The target was a sortase family protein from Gordonia, possibly just one domain of it. Its site was a stretch of strands and loops with a helical segment alongside, and the 64-residue minibinder started out covering it with helical side chains and an extended C-terminal tail. All structures and binding outcomes here came from computation, and none was measured.

Target sequence: MATEAAAPVELTARGGRAHVDPVATDAGGALIPPTSVARLGWWVDSALPGSGRGTVVITGHIDDSTQGTGFAARFAGMRPGERVTVTTAGGGPVDYRITRVDETDKASGEGSGGLPVAELNRQDGVETLALVTCGGPFIGPPLGYRDNIIAWATRA

Starting binder: QVFEDEADLEAFLEQLVGKSFEEVKEILKEMGLSEDEVYAAMLKWTMIRKEKNVEPRELVLADI

This is the structural model for those sequences.
């Protein structure tokens, strides 16, 4: 059987599939999704899917003015109990179930613009999937969308 | 092929564990790997870093 704990390469959710690329935080510590709205990014310093521990962080653009709606637009509409499958480089699926979807105003949040950075950086504890994008009303530069959206999931 | 086998690729990537994600990505592109090959190699490089317990770079900004 294929090994479960390995880097993600594909995500399946809400009737769609997206390639997952490795991504990193920039020099200022901001996580940058892939330029293509059709693709997602796995934050390489986050936990491995299937490892049994830590937060696995996958991000994507909700849309782009030139490209249109992104795969990550799905994250806002997810509901508790929905299945998300991560296919890993080892070939095995790792299954998750959505537990909640949080939407937090970037300007009003405690900590780094309302993102729960301690939980996103967590390397231990219960394996958790965080699907991160932006949302809420578009308010223009420099913020773009007012909110961050996180769909949280645990192993199924 | 740029690398003769998997072991040669892994040995090369192991030499790069001290570099940044961006530096490694650019090195691989300059060697002539396709975009898909670069991503696959970056995944291998990431796994090597985790095996060696290289300190993760933290997320510190809310704006993604």

Every mutation was in the binder, and each round was compared with the baseline, the best design up to that point.

Round 1 combined Y39F, K50H and L59K, and the call was that predicted binding went down. In the starting binder, Tyr39 and Lys50 on the third helix had met the target's Pro22 and Trp42 respectively, while Leu59 in the tail lay against its Leu31 and Trp43. The variant could not be placed reliably, so I could not single out a cause.

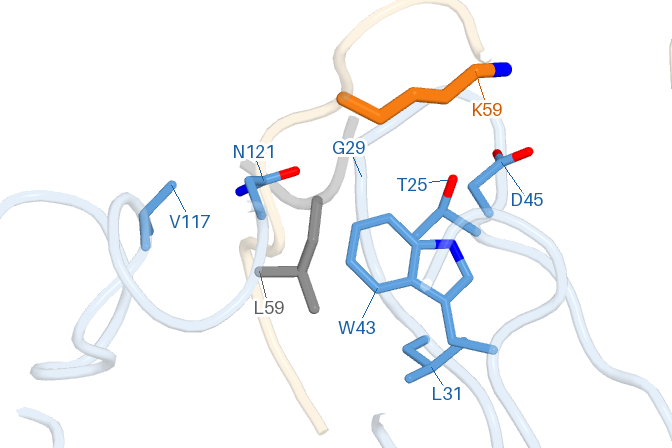
L59K, with the old side chain gray, the new one orange and target residues, including Leu31, Trp43 and Val117, blue. These views use one predicted model apiece and draw its polar contacts as dashes; the text goes by what most predictions agree on, which may be fewer bonds.

Were the binder to take on K50A, E58Q and D63E, as in round 2, the predicted result would be a large loss of binding. Lys50 had rested on the target's Trp42 and Leu48 and hydrogen-bonded to the backbone of Val44 and Ser46, which an alanine side chain cannot do. But Glu58 had also touched the target's Asn121, and Asp63 had paired with its Lys106. With no trustworthy pose, the blame stayed shared.

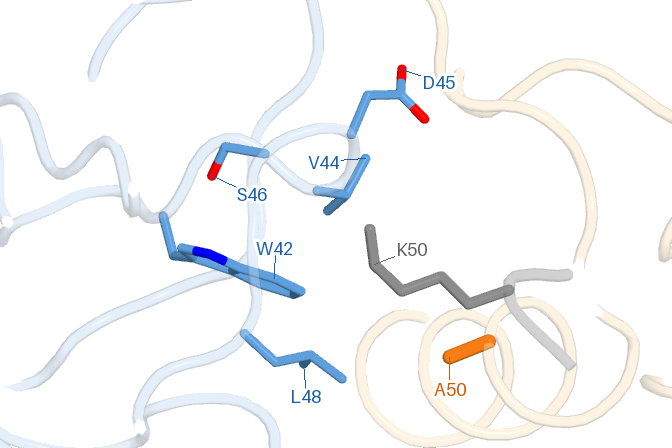
K50A beside the target's Trp42, Val44, Ser46 and Leu48.

The L43I and V60K variant of round 3 gained predicted affinity and became the baseline. Ile43 sat on the target's Ala7, Pro22 and Trp42 just as leucine had, and Lys60 kept valine's backbone hydrogen bond to the target's Gly29. Glu58 let go of Asn121 on the target. None of this explained the gain.

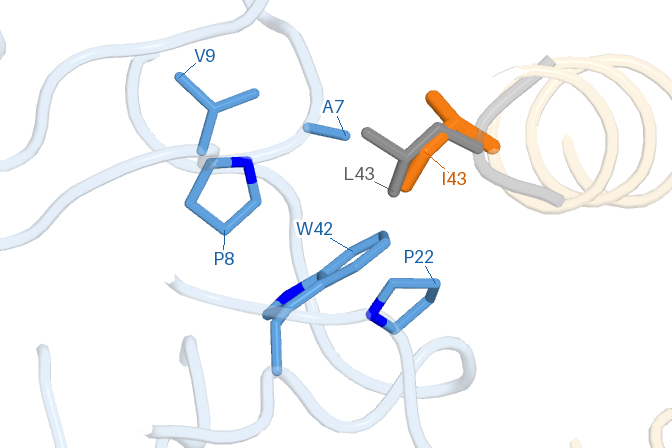
L43I with the target's Ala7, Pro22 and Trp42.

My read on T46N, in round 4, was a large loss in predicted affinity. Thr46, on the third helix, had nestled against the target's Trp42 and Val44. Asparagine added a hydrogen bond to the Val44 backbone but left Trp42, and the binder's Met47 and Lys50 lost their packing too. The new bond apparently did not pay for the loosened nonpolar patch.

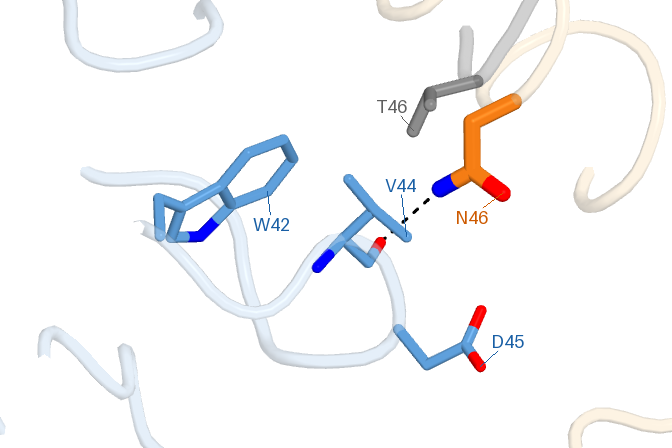
T46N near the target's Trp42, Val44 and Asp45.

With L59F, in round 5, affinity was predicted to decrease. Leu59 had filled a largely hydrophobic hollow formed by the target's Thr25, Leu31, Trp43, Val117 and Leu120, with its backbone bonded to Asn121. Phenylalanine kept only Thr25, suggesting that the rigid ring fitted poorly.

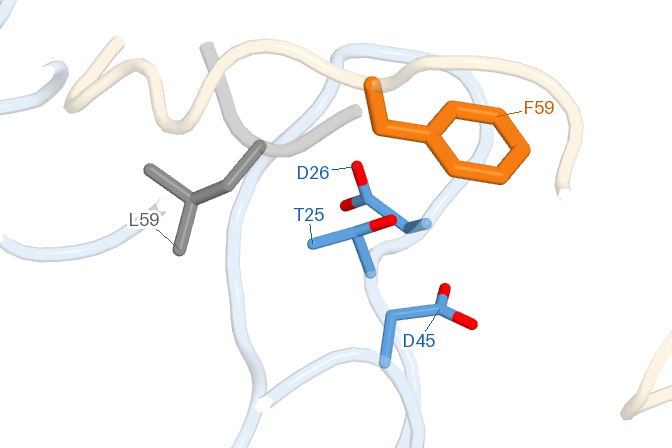
L59F near the target's Thr25, Asp26 and Asp45, with the old binder overlaid on the new pose.

For T46I, in round 6, the call was weaker predicted binding. Isoleucine touched the target's Trp42 and Val44 as threonine had, so the contacts gave no reason. Since asparagine had also lost ground, I suspected that threonine's particular mix of compact branching and a hydroxyl suited this spot.

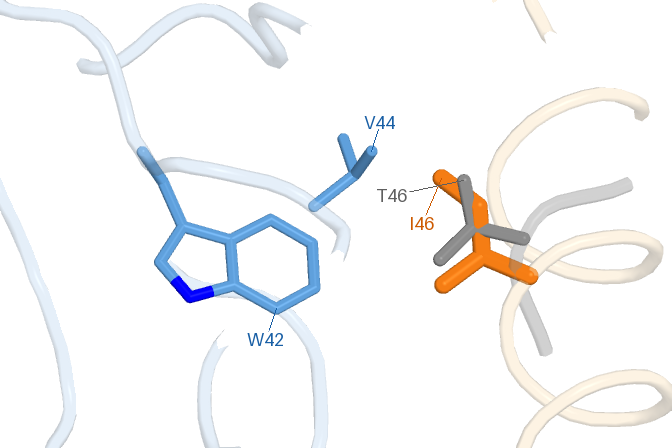
T46I with the target's Trp42 and Val44.

Round 7 put P56D into the loop after the third helix, and the modelled result was a loss of binding. Pro56 had leaned on the target's Asp45, whereas aspartate found no stable partner. The pose shifted: Arg57 lost its hydrogen bonds to the target's Thr25 and Asp45, and Leu61 moved onto its Leu31 and Trp43. Trading a rigid proline for an acid beside another acid plausibly unseated the tail.

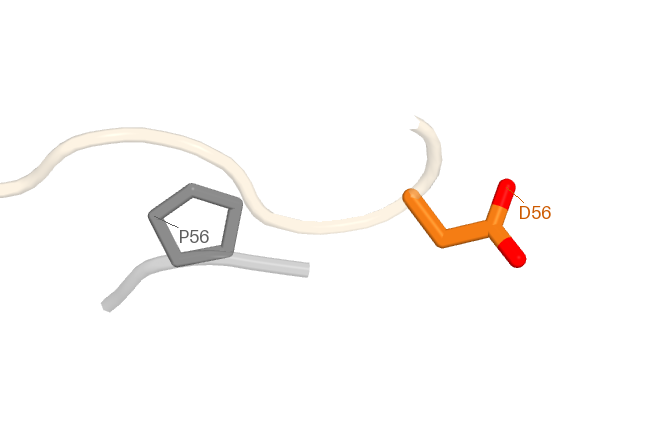
P56D with the old binder overlaid on the new pose and no target residue near enough to draw.

The E22R variant of round 8 lost predicted affinity. Glu22, on the second helix, had only grazed the target's Ala24, Thr25 and Asp26, and arginine made no lasting contact. Pro56 picked up the target's Gln123, but Arg57 lost its hydrogen bonds to Thr25, so the cost may have been indirect.

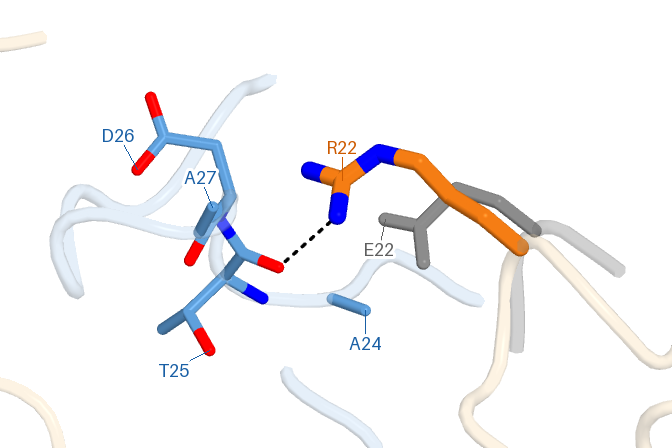
E22R near the target's Ala24, Thr25 and Asp26.

I read L61G, in round 9, as a gain in predicted affinity, and it was carried forward. Leu61, in the tail's short strand, had touched the target's Ala30 and paired backbone to backbone with Gly29. Glycine kept that pairing and extended it to the target's Leu31, perhaps because dropping the side chain let the chains lie closer. Pro56 also reached the target's Gln123, while Arg57 gave up a hydrogen bond to Thr25.

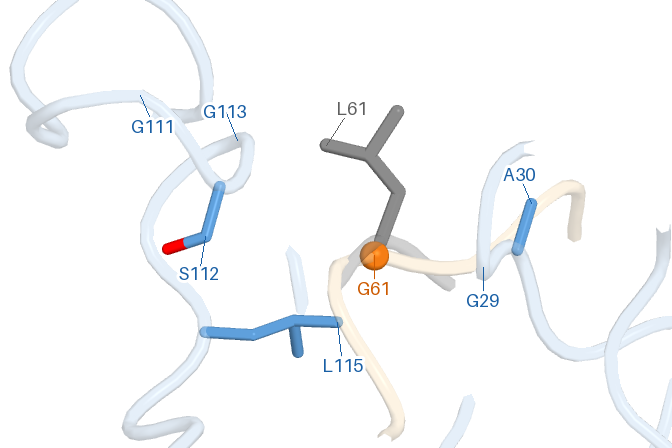
L61G with the target's Gly29, Ala30, Ser112 and Leu115.

Given K50L and L59K together, in round 10, affinity was expected to fall sharply. No dependable pose emerged. Leucine at 50 could not reproduce lysine's hydrogen bonds to the target backbone, and lysine at 59 brought a charge to the position that had faced the target's Leu31, Trp43 and Val117. Either could have been responsible.

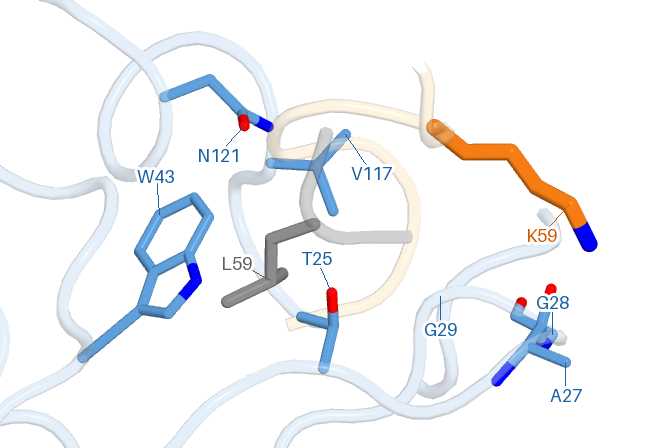
L59K near the target's Thr25, Trp43, Val117 and Asn121, with the variant overlaid on the earlier design's pose.

The call for K60R, in round 11, was that predicted binding stayed about flat, and Lys60 was retained. Arginine preserved the packing and backbone bond at the target's Gly29, and Glu58 added a backbone bond to its Thr25. A position working mainly through its main chain would be expected to tolerate such a swap.

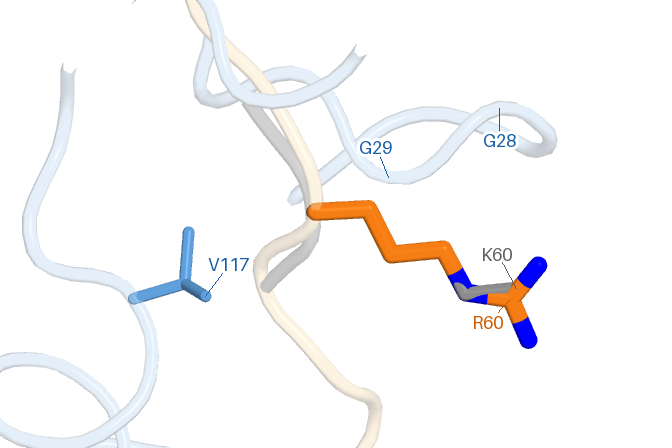
K60R beside the target's Gly28, Gly29 and Val117.

Round 12 paired T46V with G61A, and the predicted result was a loss of binding. Valine kept threonine's contacts with the target's Trp42 and Val44 but lacked the hydroxyl. Alanine held the backbone bond to the target's Gly29 and lost the one to Leu31, while Pro56 left Gln123. This fitted a preference for glycine at 61, although the two mutations could not be separated.

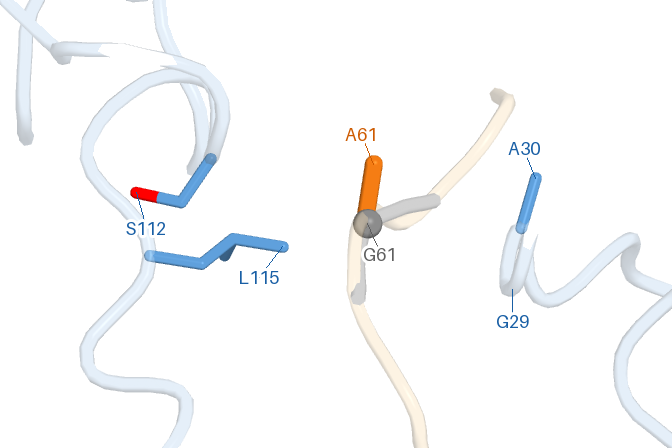
G61A with the target's Gly29, Ala30, Ser112 and Leu115.

The Y39I variant of round 13 gained predicted affinity and took over as the baseline. Tyr39 had covered the target's Asp21 and Pro22, and isoleucine touched only Asp21. Far along the chain, Ala62 gained a backbone bond to the target's Ser112. The smaller residue may have let the binder settle differently, but its own contacts did not account for the improvement.

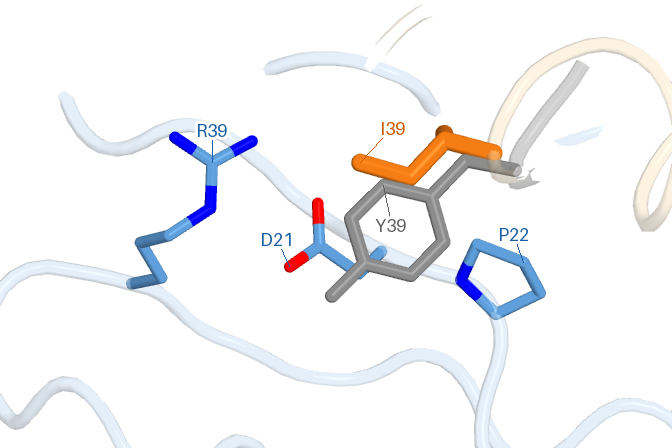
Y39I near the target's Asp21, Pro22 and Arg39.

My read on I43Y, K50Y and E58G, in round 14, was a steep drop in predicted affinity. Tyr43 reached more of the target than isoleucine had, including the backbone of Pro8 and Val20. Tyr50 kept the target's Leu48 and bonded to Arg53, but surrendered Trp42 and the bonds to Val44 and Ser46. Gly58, like the glutamate, hardly engaged. Leu59 also left the target's Thr25 and Lys60 lost its bond to Gly29, though Asp63 gained one to Leu31. The new contacts seemed a poor trade for the old.

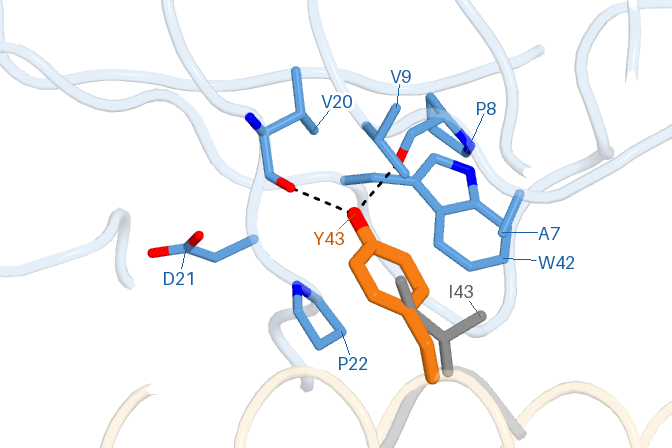
I43Y among the target's Ala7, Pro8, Val20, Asp21, Pro22 and Trp42.

When L59F was tried on this newer baseline, in round 15, predicted affinity decreased. This time the ring stayed in the hollow, keeping leucine's contacts and adding the target's Leu115. Ala62 touched the target's Ala30 but lost its bond to Ser112. I inferred that the extra bulk was accommodated at some cost to the neighboring strand.

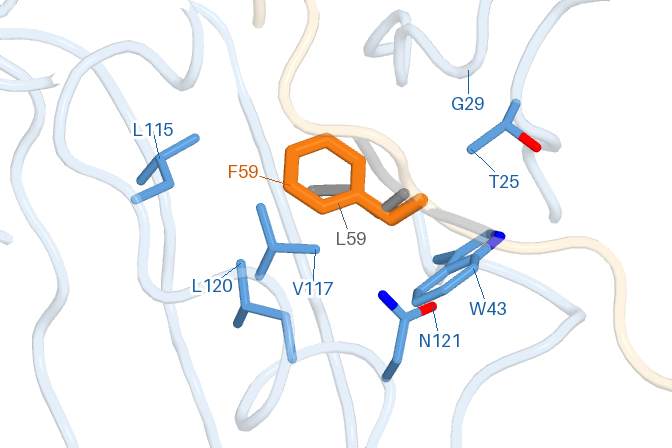
L59F among the target's Trp43, Leu115, Val117, Leu120 and Asn121.

For P56D with E58I, in round 16, the call was much weaker predicted binding. Where proline had packed on the target's Asp45, aspartate now set a like charge close to it. Ile58 remained as peripheral as glutamate, and the strand swapped Ala62's bond to the target's Ser112 for one between Gly61 and the target's Gly29. Repulsion was a likely contributor, given that P56D had also hurt alone.

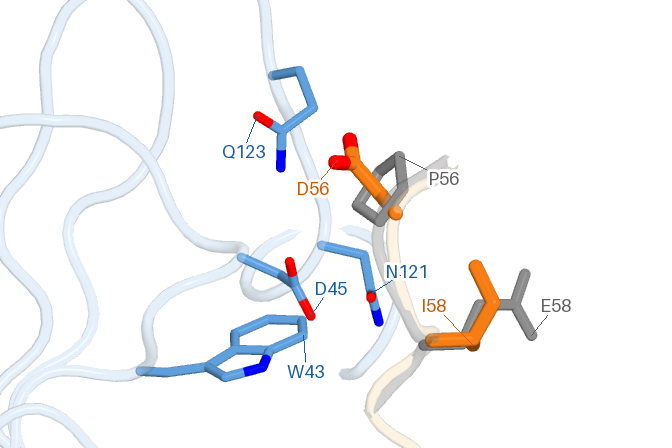
E58I and P56D with the target's Trp43, Asp45, Asn121 and Gln123.

Round 17 brought L59Q and K60T, and the modelled result was a large loss of binding. Gln59 abandoned leucine's hydrophobic hollow and touched only the target's Asn121, while Thr60 lost the backbone bond to its Gly29. Arg57 and Ala62 shed hydrogen bonds too. The tail appeared to have lost its anchor, as one might expect from a polar residue at 59, though Thr60 may have contributed.

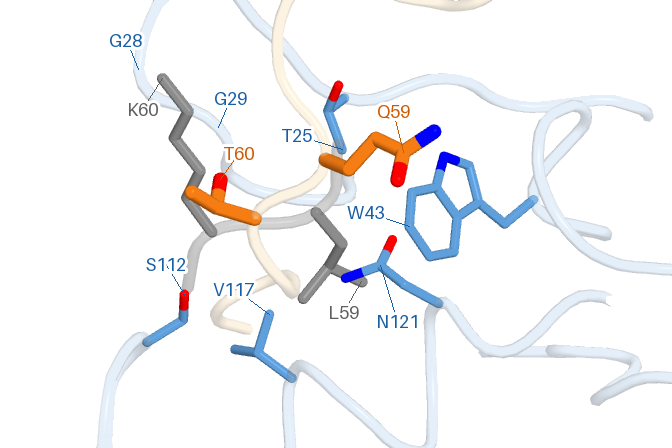
L59Q and K60T near the target's Thr25, Gly29, Trp43, Val117 and Asn121.

The E22Q, E58K and I64L variant of round 18 gained predicted affinity and became the baseline. Position 22 stayed clear of the target, and Lys58 packed on its Asn121, which glutamate had only brushed. Ile64 had no stable contact by this stage, but Leu64 settled onto the target's Pro33, Val132, Thr133 and Cys134. Gly61 gained backbone bonds to the target's Gly29 and Leu31, and Asp63 to Leu31, as Ala62 released Ser112. A better-seated terminus was an appealing explanation, but no mutation was tested alone.

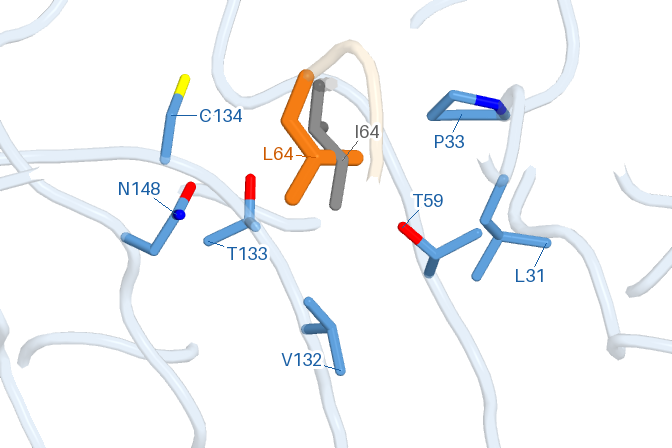
I64L with the target's Pro33, Val132, Thr133 and Cys134.

I read M47W with L64Q, in round 19, as a large loss in predicted affinity. Trp47 lay on the target's Leu48 as methionine had. Gln64 left leucine's patch and merely skimmed the target's Pro142 and Leu143, and both Gly61 and Asp63 lost their bonds to its Leu31, though Leu59 added Leu120. This suggested that a hydrophobic terminus held the strand down, without ruling out a cost from tryptophan.

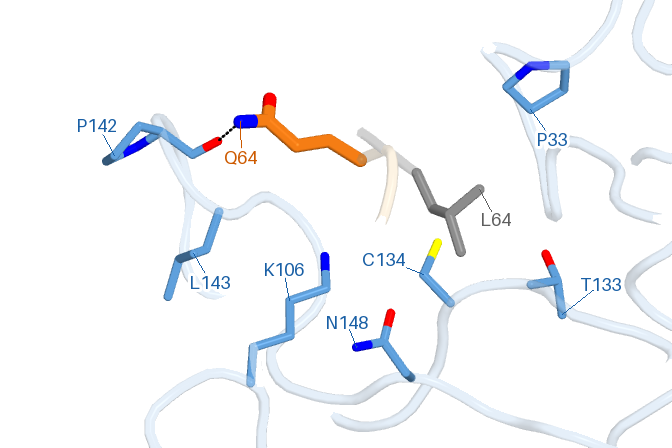
L64Q near the target's Pro33, Cys134, Pro142 and Leu143.

The best design was therefore that of round 18, carrying E22Q, Y39I, L43I, E58K, V60K, L61G and I64L. It was predicted to bind far better than the starting binder, with a confidently modelled interface.

Final binder: QVFEDEADLEAFLEQLVGKSFQEVKEILKEMGLSEDEVIAAMIKWTMIRKEKNVEPRKLKGADL

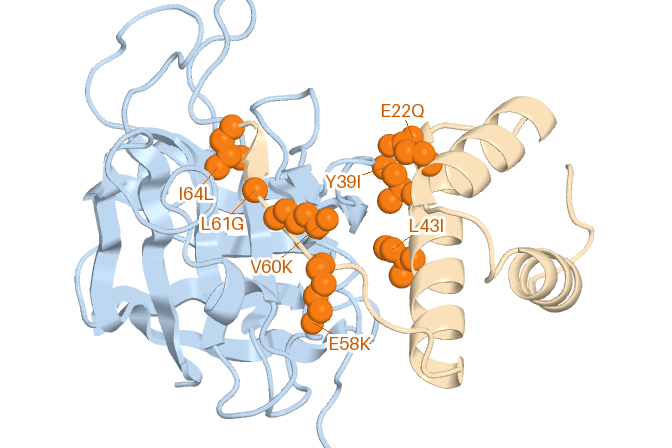
The whole final complex, with the target pale blue, the binder pale orange and side chains that differ from the start as orange spheres.

On the helical side, the predictions favored isoleucine at binder position 39 against the target's Asp21, and threonine at 46 against its Trp42 and Val44. Ile43, which arrived with Lys60, covered the target's Ala7 and Pro22. Lys50 supplied both packing and bonds to the target backbone, and every variant replacing it fared worse, though always alongside other mutations. The binder's Phe21 and its Arg49 salt bridge to the target's Asp45 were present in both the starting and final designs but went untested.

In the tail, the predictions favored proline at 56 beside the target's Asp45, leucine at 59 in the hollow by its Leu31 and Trp43, and glycine at 61 for backbone pairing with its Gly29 and Leu31. Lysine or arginine served at 60, and leucine at 64 appeared to suit the patch around the target's Pro33 and Val132. They argued against aspartate at 56, arginine at 22, asparagine or isoleucine at 46, phenylalanine at 59 and, less directly, polar residues at 59 or 64. Overall, they favored modestly sized nonpolar anchors and a tail whose backbone could lie snugly along the target.